# Nanobody design against a Lentisphaerota RNA polymerase sigma factor

Target, an RNA polymerase sigma factor from Lentisphaerota (possibly a single domain): MQESTTVETFLKERTPEAFSPVIDEHVGMLRNFVYRIVLNEHDTDDIVQEAFITAYNKADSFKGKSKFSTWLCRIACNRSFTMIRDGKKTTVTDGEDCPEMRDASTSNTPDKPMIIKETQSRVMTAVSGLPEHLRAAITLVAIDEKEPDEAAYILGCPKATLYWRIHKARKILEKELGDLI

Starting nanobody, numbered sequentially rather than by an antibody scheme: QVQLVESGGGLVQAGDSLRLSCAASGRIDDDYIMAWFRQAPGKEREFVAAIFLFGSFTYYADSVRGRFTISKDNAKNTVNLRMNSLKSEDTAIYYCAASNNPEGFDLLDPSSYQYWGQGTQVTVSS

In silico complex, binder last:
């Protein structure tokens, strides 16, 4: 659809002054998106800042084939996975297995509203425990309800890889949440 | 534990067709992608074709698109590579590979695949 007046103004003027309102309009959404991938406040802040700098410097590359927010999410997503990949390359996998920490169950007798809150908390905890690419895929498609083409674009992967990640994420979540869903 | 066994390689003439099969033993379900890679003498192992078992999506290297077809035989847990219009450049050892880990997966990167067969030789004479 049409872009906001703020984005249209920036795309015409290309000045830092015109870009500041674009940042204000998008930073909340972008920060929430990046955090759901990296689960780390410092990394989130760094990636969000880098994404806006990239978007400003590469505004000529934005062709209007997607919403500006979608393009911005792709930039941030690419940076997020690059950061994760670079960290994993330096930490060469040597087969180290750390036992998963088990939470201590606290037995409460919650009300029906508390049961609903606990269910939502368990789902969000399970989603947070997914590997990053799987978490990003299920978040974009199942939570944010993005179309598969848009989600694959944001993730920078073939649509088949997106479906495969969603399929695997669902299997993990069903295994962890089988008594709820 | 997955074990992969390739078959169907051999010596053929340019223009001929050949069919490779990859039999999987162990637990292969729709969580897997299966792929063919090849390695010509003196060259790096390169991607040829892949099939995502979930949804049966297929992908091909540009050098083989239109000539090779990857397919799954649901009856016997095999993935086949039909190779038509073979060229001398197709001469290589062909390896079957599989992965069940979509996290960080790169279709073209051999290091994304955890399971490998022993390979089968395809030789195309001019």
């Amino acid at each position: 659809m049409q872009e906001s007046t703020t984005v249209e103004t920036f795309l015409k003027e290309r000045t830092p002054e015109a870009f500041s309102p674009v940042i204000d309009e998008h930073v909340g959404m972008l920060r929430n998106f990046v955090y759901r991938i990296v689960l780390n406040e410092h990394d989130t802040d760094d990636i969000v800042q880098e994404a806006f700098i990239t978007a400003y410097n590469k505004a000529d590359s934005f062709k209007g084939k997607s919403k500006f927010s979608t393009w911005l999410c792709r930039i941030a997503c690419n940076r997020s996975f690059t950061m994760i990949r670079d960290g994993k390359k330096t930490t060469v996998t040597d087969g180290e297995d750390c036992p998963e920490m088990r939470d201590a169950s606290t037995s409460n007798t919650p009300d029906k509203p508390m049961i609903i809150k606990e269910t939502q908390s368990r789902v969000m905890t399970a989603v947070s425990g997914l590997p990053e690419h799987l978490r990003a895929a299920i978040t974009l498609v199942a939570i944010d309800e993005k179309e598969p083409d848009e989600a694959a674009y944001i993730l920078g992967c073939p649509k088949a890889t997106l479906y495969w990640r969603i399929h695997k994420a669902r299997k993990i979540l069903e295994k962890e949440l089988g008594d709820l869903i | 534990q997955v074990q992969l066994v390739e078959s169907g390689g051999g010596l053929v003439q340019a223009g001929d067709s050949l069919r490779l099969s990859c039999a999987a033993s162990g637990r292969i379900d729709d969580d897997y992608i299966m792929a063919w890679f090849r390695q010509a003498p003196g060259k790096e192992r390169e991607f040829v074709a892949a099939i995502f078992l979930f949804g049966s999506f297929t992908y091909y290297a540009d050098s083989v698109r239109g000539r090779f077809t990857i397919s799954k035989d649901n009856a016997k847990n095999t993935v086949n590579l039909r190779m038509n219009s073979l060229k001398s450049e197709d001469t290589a050892i062909y390896y079957c590979a599989a992965s069940n880990n979509p996290e960080g997966f790169d279709l073209l990167d051999p290091s994304s695949y955890q399971y490998w067969g022993q390979g089968t030789q395809v030789t195309v004479s001019s």

All structures and binding outcomes here are computed, and none has been tested by experiment.

## Step 1

When introduced into the starting binder, Phe52Tyr/Glu103Ser is predicted to improve binding. In CDR2, Tyr52 keeps the ring contacts with the target's Ala160, Thr161 and Trp164 and adds a hydrogen bond to Thr161. In CDR3, Ser103 gives up the glutamate's hydrogen bonds around the target's His133, but also removes a negative charge beside Glu132. The new bond and the relieved repulsion may both contribute. Both changes are carried forward.

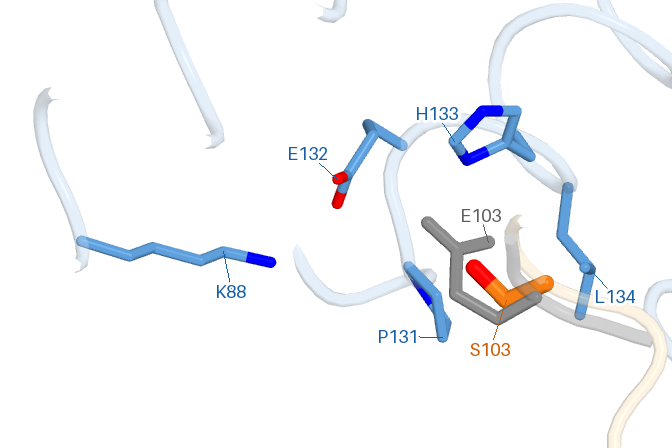
Glu103Ser near target Pro131, Glu132, His133 and Leu134, with the old side chain in gray, the new one in orange and the target's residues in blue. Each close-up shows one of several predicted models, with close polar atoms joined by dashes; some don't hold up in repeat predictions, and the text doesn't count them.

## Step 2

For this binder, Phe54Asn/Pro102Ile/Gly104Tyr is predicted to hinder binding severely. The model cannot place the variant reliably. In the running best, Phe54 lies against the target's Tyr163 and His167, Pro102 nestles among Leu134, Trp164, Arg165 and Lys168, and the Gly104 backbone bonds to His133. Losing an aromatic contact while reshaping CDR3 may be too disruptive. The running best stays.

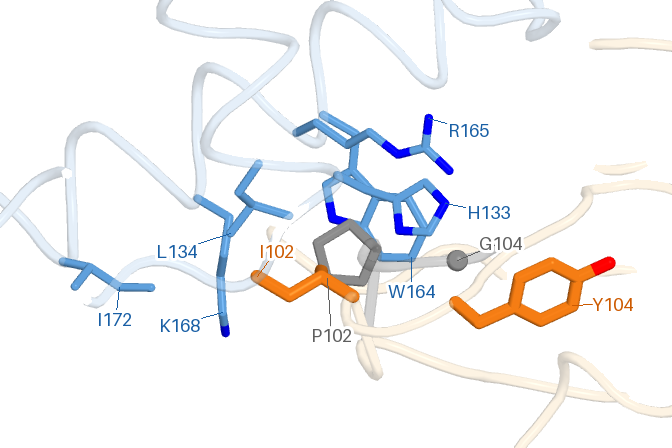
Pro102Ile/Gly104Tyr laid onto the earlier pose, with target His133, Leu134, Trp164, Arg165 and Lys168.

## Step 3

Met34Val/Phe57Tyr/Asn101Asp renders the binder more potent in the prediction. Position 34, in CDR1, has no lasting target contact before or after. Tyr57, in CDR2, meets the target's Ala160 and Tyr163 as the phenylalanine did, and Asp101 only grazes Trp164, like the asparagine. These contacts do not explain the gain. All three changes join the running best.

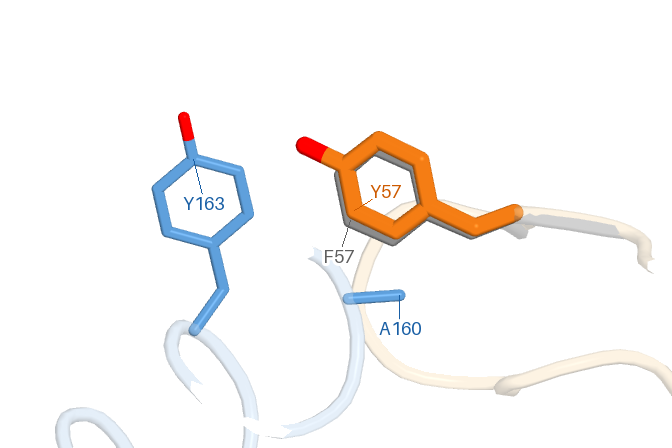
Phe57Tyr beside target Ala160 and Tyr163.

## Step 4

Relative to the running best, Tyr52Phe/Ser99Arg/Pro102Asp is expected to bind far worse. Phe52 cannot hydrogen-bond to the target's Thr161, and Arg99 remains as peripheral as the serine. Asp102 gains a salt bridge to the target's Lys168 and touches Pro131, but gives up the proline's snug fit and backbone bond to Arg165. The charge pair seems poor compensation, and the variant is dropped.

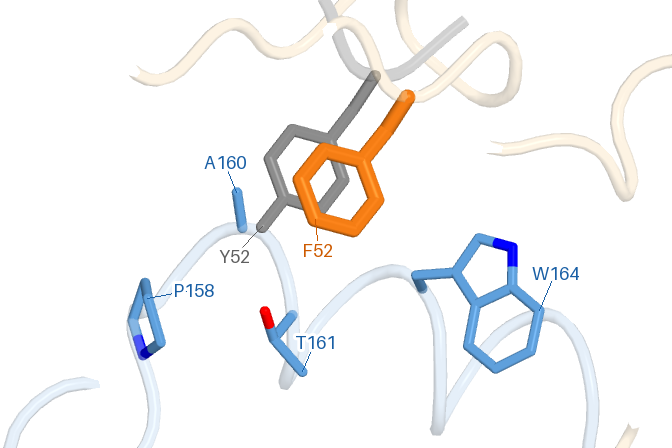
Tyr52Phe with target Pro158, Ala160, Thr161 and Trp164.

## Step 5

When introduced into this binder, Asp101Tyr/Phe105Tyr greatly impairs predicted binding. Tyr101 reaches the target's Pro131 and Lys168, while the ring at 105 leaves Trp164 for His133. The binder's Pro102 loses its hold on Arg165 and Lys168. A bulky residue at 101 may rearrange CDR3, though its effect is not isolated. Neither change is kept.

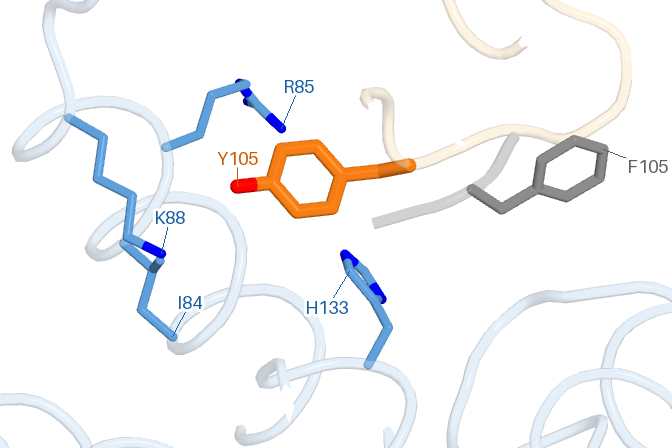
Phe105Tyr, with the old binder laid onto the new pose, near target Ile84, Arg85, Lys88 and His133.

## Step 6

For this binder, Gly55Asn/Tyr57Phe/Ser103Tyr is a major hindrance to predicted binding. Asn55 merely brushes the target's Tyr163, and Phe57 keeps Ala160 but loses Tyr163. Tyr103 trades the serine's fit against the target's Leu134 for glancing contacts, and the binder's Pro102 lets go of Arg165. A large ring at 103 may keep the loop from seating. The running best is unchanged.

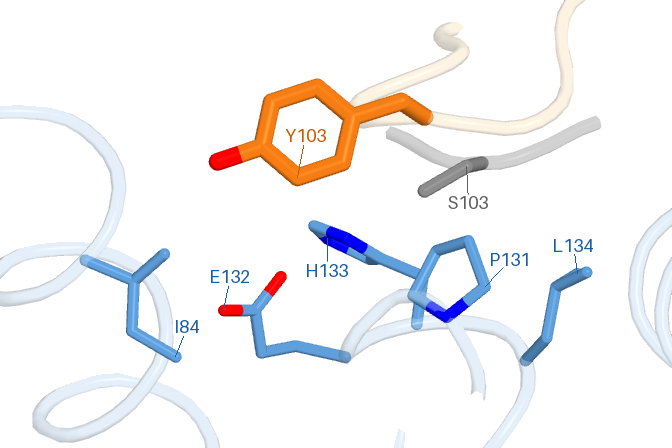
Ser103Tyr near target Ile84, Pro131, Glu132, His133 and Leu134.

## Step 7

Tyr32Arg/Phe54Asp/Ser103Gln renders the binder much less potent in the model. Arg32 loses the tyrosine's faint contact with the target's Trp164. Asp54 abandons Tyr163 and His167 for a salt bridge with Lys171, and Gln103 moves from Leu134 to hydrogen-bond with Glu132 and His133. The whole pose shifts, costing the binder's Asp31 its bonds to Trp164 and Lys171. The new polar contacts apparently cannot replace the original fit, and the changes are discarded.

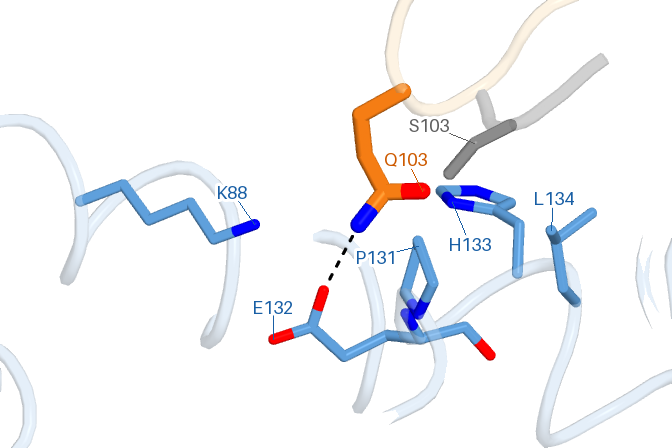
Ser103Gln near target Pro131, Glu132, His133 and Leu134.

## Step 8

Relative to the running best, Tyr52Phe/Tyr59Ile is predicted to bind worse. Phe52 preserves the ring contacts but loses the hydrogen bond to the target's Thr161. Ile59 hardly reaches the target's Pro158 and Ala160, which the tyrosine covered, probably because it is shorter and lacks a flat face. Both CDR2 tyrosines stay.

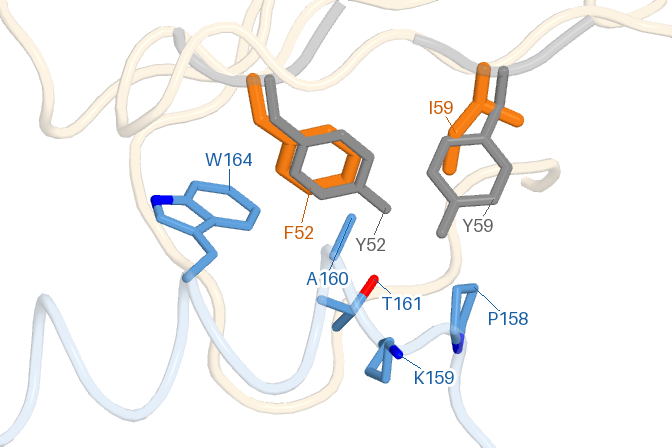
Tyr52Phe/Tyr59Ile with target Pro158, Ala160, Thr161 and Trp164.

## Step 9

When introduced into this binder, Pro102Met/Ser103Thr is predicted to impair binding heavily. No dependable binding geometry emerges. Methionine lacks the ring that restrains the backbone beside the target's Trp164 and Arg165, and threonine adds a branch where serine meets Leu134. Either could unsettle the CDR3 tip, and neither is kept.

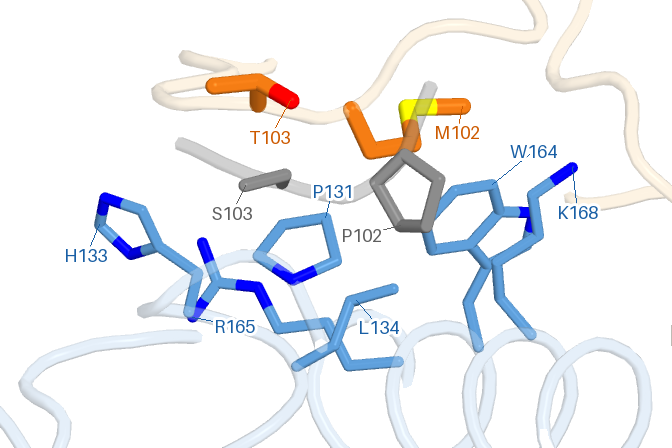
Pro102Met/Ser103Thr with target His133, Leu134, Trp164, Arg165 and Lys168.

## Step 10

For this binder, Pro102Gly/Phe105Asn strongly hinders modelled binding. Gly102 only skims the surface that proline filled and loses the backbone bond to the target's Arg165. Asn105 hydrogen-bonds to His133 and Arg165 but leaves Trp164. CDR3 thus loses its nonpolar cover of the target's tryptophan and probably becomes more flexible. The running best holds.

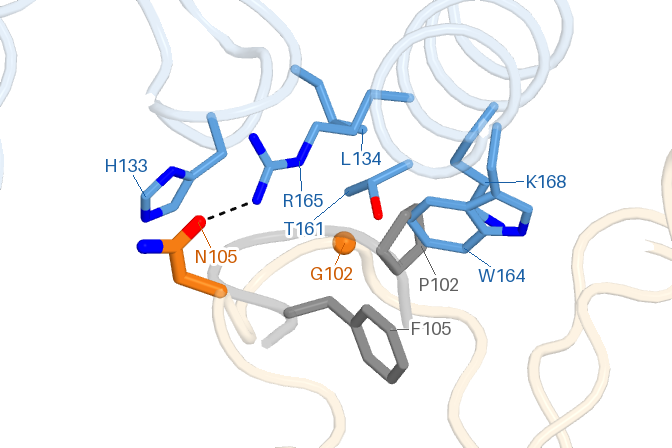
Pro102Gly/Phe105Asn with target His133, Leu134, Trp164, Arg165 and Lys168.

## Step 11

Tyr52Phe/Asn100Asp/Phe105Asn renders the binder far less potent, as computed. Position 100, previously marginal, gains a backbone hydrogen bond to the target's Lys168. However, Phe52 lacks the bond to Thr161, and Asn105 bonds to Arg165 without covering Trp164. Even with the binder's Pro102 retained, the ring at 105 seems hard to spare. The variant is set aside.

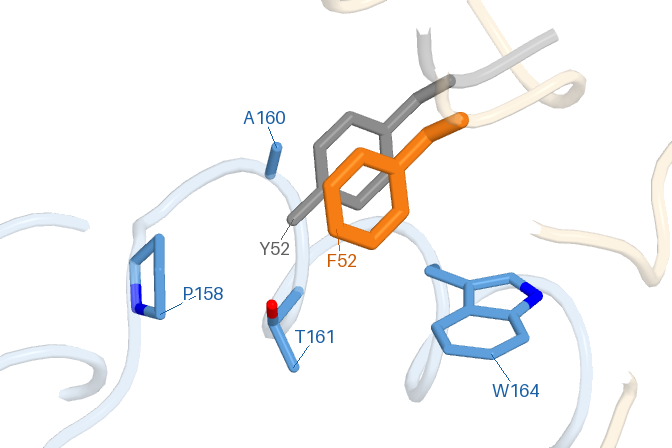
Tyr52Phe beside target Pro158, Ala160, Thr161 and Trp164.

## Step 12

Relative to the running best, Tyr52His/Ser99Asn/Gly104Ala is expected to bind much worse. The smaller His52 still touches the target's Ala160 and Trp164 but loses Thr161 entirely, and the binder's Tyr59 slips off Pro158. Asn99 stays marginal, while Ala104 loses the glycine's backbone bond to His133. Loosening of both CDR2 and CDR3 may account for the drop. Nothing is carried forward.

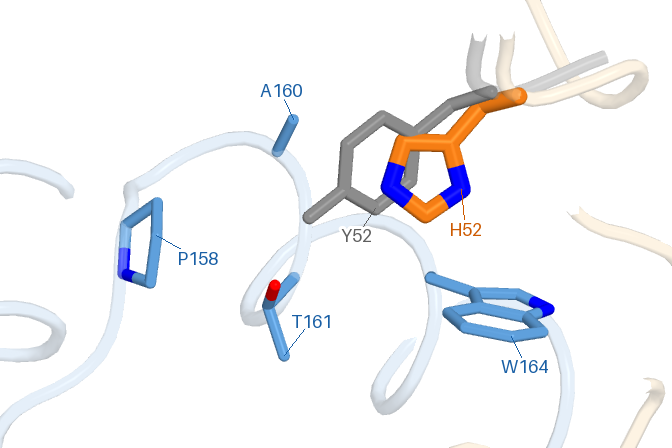
Tyr52His with target Pro158, Ala160, Thr161 and Trp164.

## Step 13

When introduced into this binder, Asp30Gln/Tyr59Trp/Phe105Asn sharply impairs predicted binding. The variant's placement is too uncertain to read contacts from. The changes remove the charge that pairs with the target's Lys171, enlarge the ring over Pro158 and Ala160, and take a ring away from Trp164. With every CDR altered, the cause cannot be assigned. The running best remains.

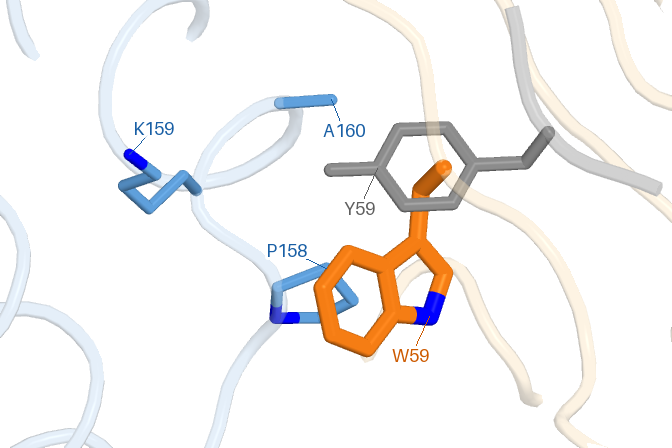
Tyr59Trp near target Pro158, Lys159 and Ala160.

## Step 14

For this binder, Asp31Thr/Tyr52Phe is predicted to hinder binding greatly. The model finds no convincing complex. Threonine cannot reproduce the salt bridge from Asp31 to the target's Lys171, and phenylalanine cannot bond to Thr161. Since Phe52 is compatible with a defined pose in other variants, suspicion falls on position 31 or on the combination. Both changes are dropped.

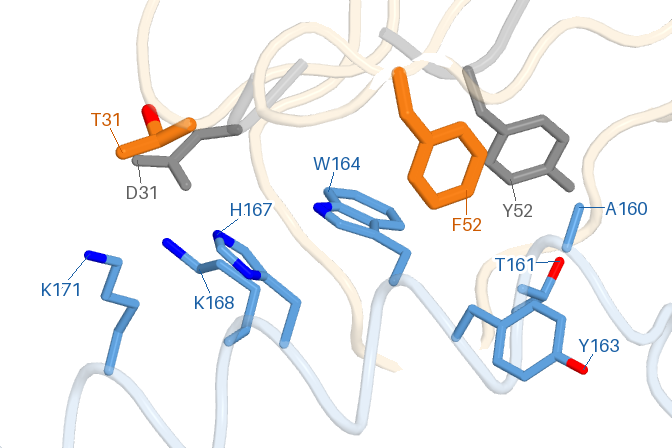
Asp31Thr/Tyr52Phe with target Thr161, Trp164, His167, Lys168 and Lys171.

## Step 15

Ile33Ala/Gly104Arg/Phe105Tyr renders the binder more potent, according to the prediction. Ala33 and Tyr105 both keep contact with the target's Trp164, which the binder's Phe54 now joins, although Asp31 loses its backbone bond to it. Arg104 makes no persistent target contact. The backbone bonds to the target's His133 and Arg165, formerly made by positions 104 and 105, now come from Ser103.

The smaller residue at 33 may let the loops settle differently around the tryptophan. Tyr105 also appears in step 5, so its fate seems to depend on the accompanying changes. This variant becomes the running best.

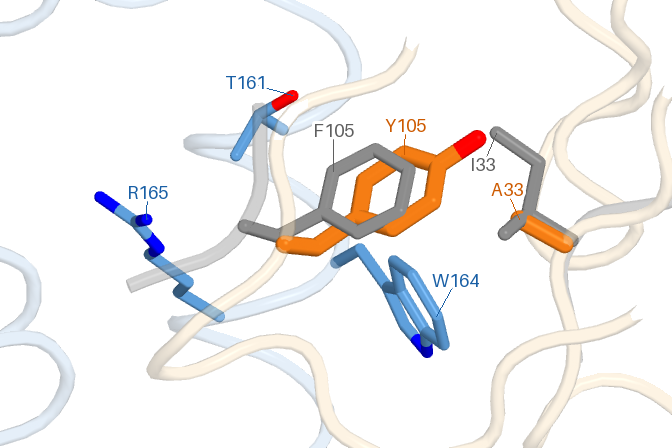
Ile33Ala/Phe105Tyr with target Thr161, Trp164 and Arg165.

## Step 16

Relative to the running best, Tyr52Met/Asn100Met is predicted to bind far worse. No reliable pose is found. Asn100 has only a slight contact with the target's Trp164, so the likelier cause is position 52, where methionine supplies neither a ring against Trp164 nor a hydroxyl for Thr161. An effect on CDR3 shape remains possible. Neither change is kept.

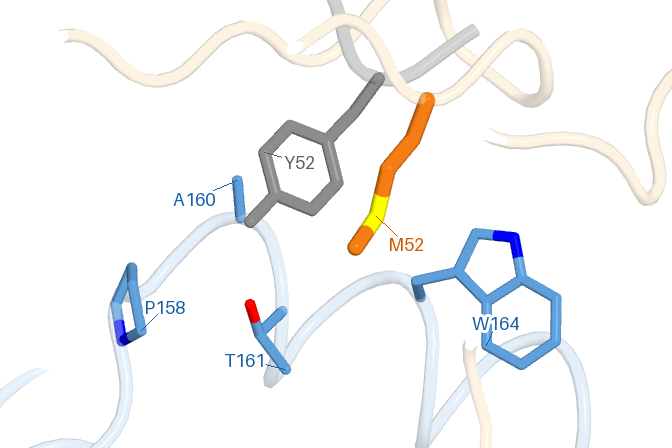
Tyr52Met with target Pro158, Ala160, Thr161 and Trp164.

## Step 17

When introduced into this binder, Asp31Thr/Ala33Trp/Tyr52Glu severely impairs computed binding. The model does not settle on a complex. Thr31 removes the charge facing the target's Lys171, Trp33 may crowd Trp164, and Glu52 puts a charge where a ring covered a largely nonpolar patch. Any of these could be costly, and the running best stands.

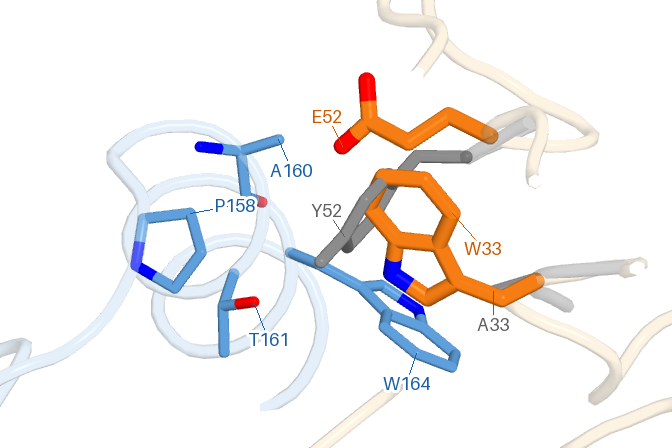
Ala33Trp/Tyr52Glu laid onto the earlier pose, with target Pro158, Ala160, Thr161 and Trp164.

## Step 18

For this binder, Ala33Ile/Tyr57Phe/Ser103Glu is expected to hinder binding badly. The variant has no trustworthy pose, although each change restores a starting residue. Ile33 adds bulk by the target's Trp164, Phe57 removes a hydroxyl near Tyr163, and Glu103 could bring back the repulsion with Glu132. Residues tolerated at the start may no longer suit the remodelled CDR3. The variant is discarded.

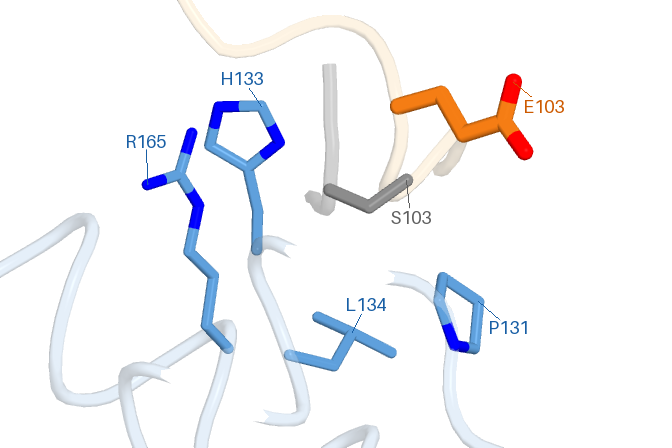
Ser103Glu laid onto the earlier pose, with target Pro131, His133, Leu134 and Arg165.

## The final design and what the target wants

The best design overall comes from step 15 and carries Ile33Ala/Met34Val/Phe52Tyr/Phe57Tyr/Asn101Asp/Glu103Ser/Gly104Arg/Phe105Tyr. It is predicted to bind far better than the start, with moderate confidence in its interface.

Final sequence: QVQLVESGGGLVQAGDSLRLSCAASGRIDDDYAVAWFRQAPGKEREFVAAIYLFGSYTYYADSVRGRFTISKDNAKNTVNLRMNSLKSEDTAIYYCAASNDPSRYDLLDPSSYQYWGQGTQVTVSS

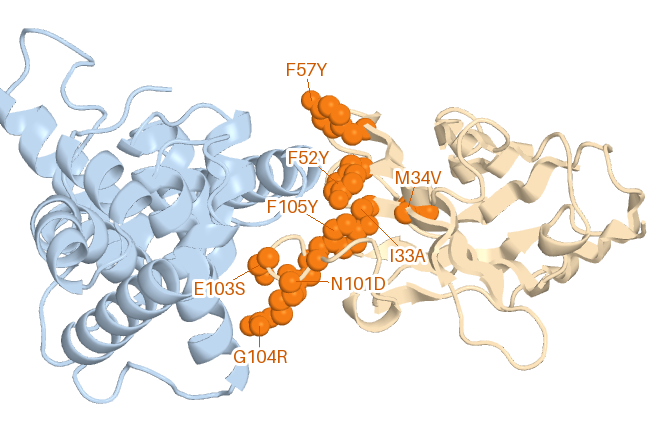
The final complex, with the target in pale blue, the binder in pale orange and side chains that differ from the start as orange spheres.

The predictions favor a binder that surrounds the target's Trp164 and covers its helix with rings. In CDR2, that means Tyr52, whose hydroxyl reaches Thr161, Phe54 against Tyr163, Trp164 and His167, Tyr57 over Ala160 and Tyr163, and Tyr59 over Pro158 and Ala160. In CDR1, they favor a small residue at 33 and aspartates at 30 and 31, facing the target's His167 and Lys171.

In CDR3, they favor Pro102 against the target's Trp164, Arg165 and Lys168, and an aromatic ring at 105 on Trp164. A small serine at 103 fits against Leu134 while its backbone bonds to His133 and Arg165. The binder's Val34, Asp101 and Arg104 accompany predicted gains without a clear contact role.

The predictions disfavor replacing Tyr52 or Pro102, enlarging Ser103, removing the charge at 31, and trading ring contacts for polar ones, even when a new salt bridge or hydrogen bond forms. Because every step combines changes, these preferences are inferred from recurring patterns, and no single change is tested alone.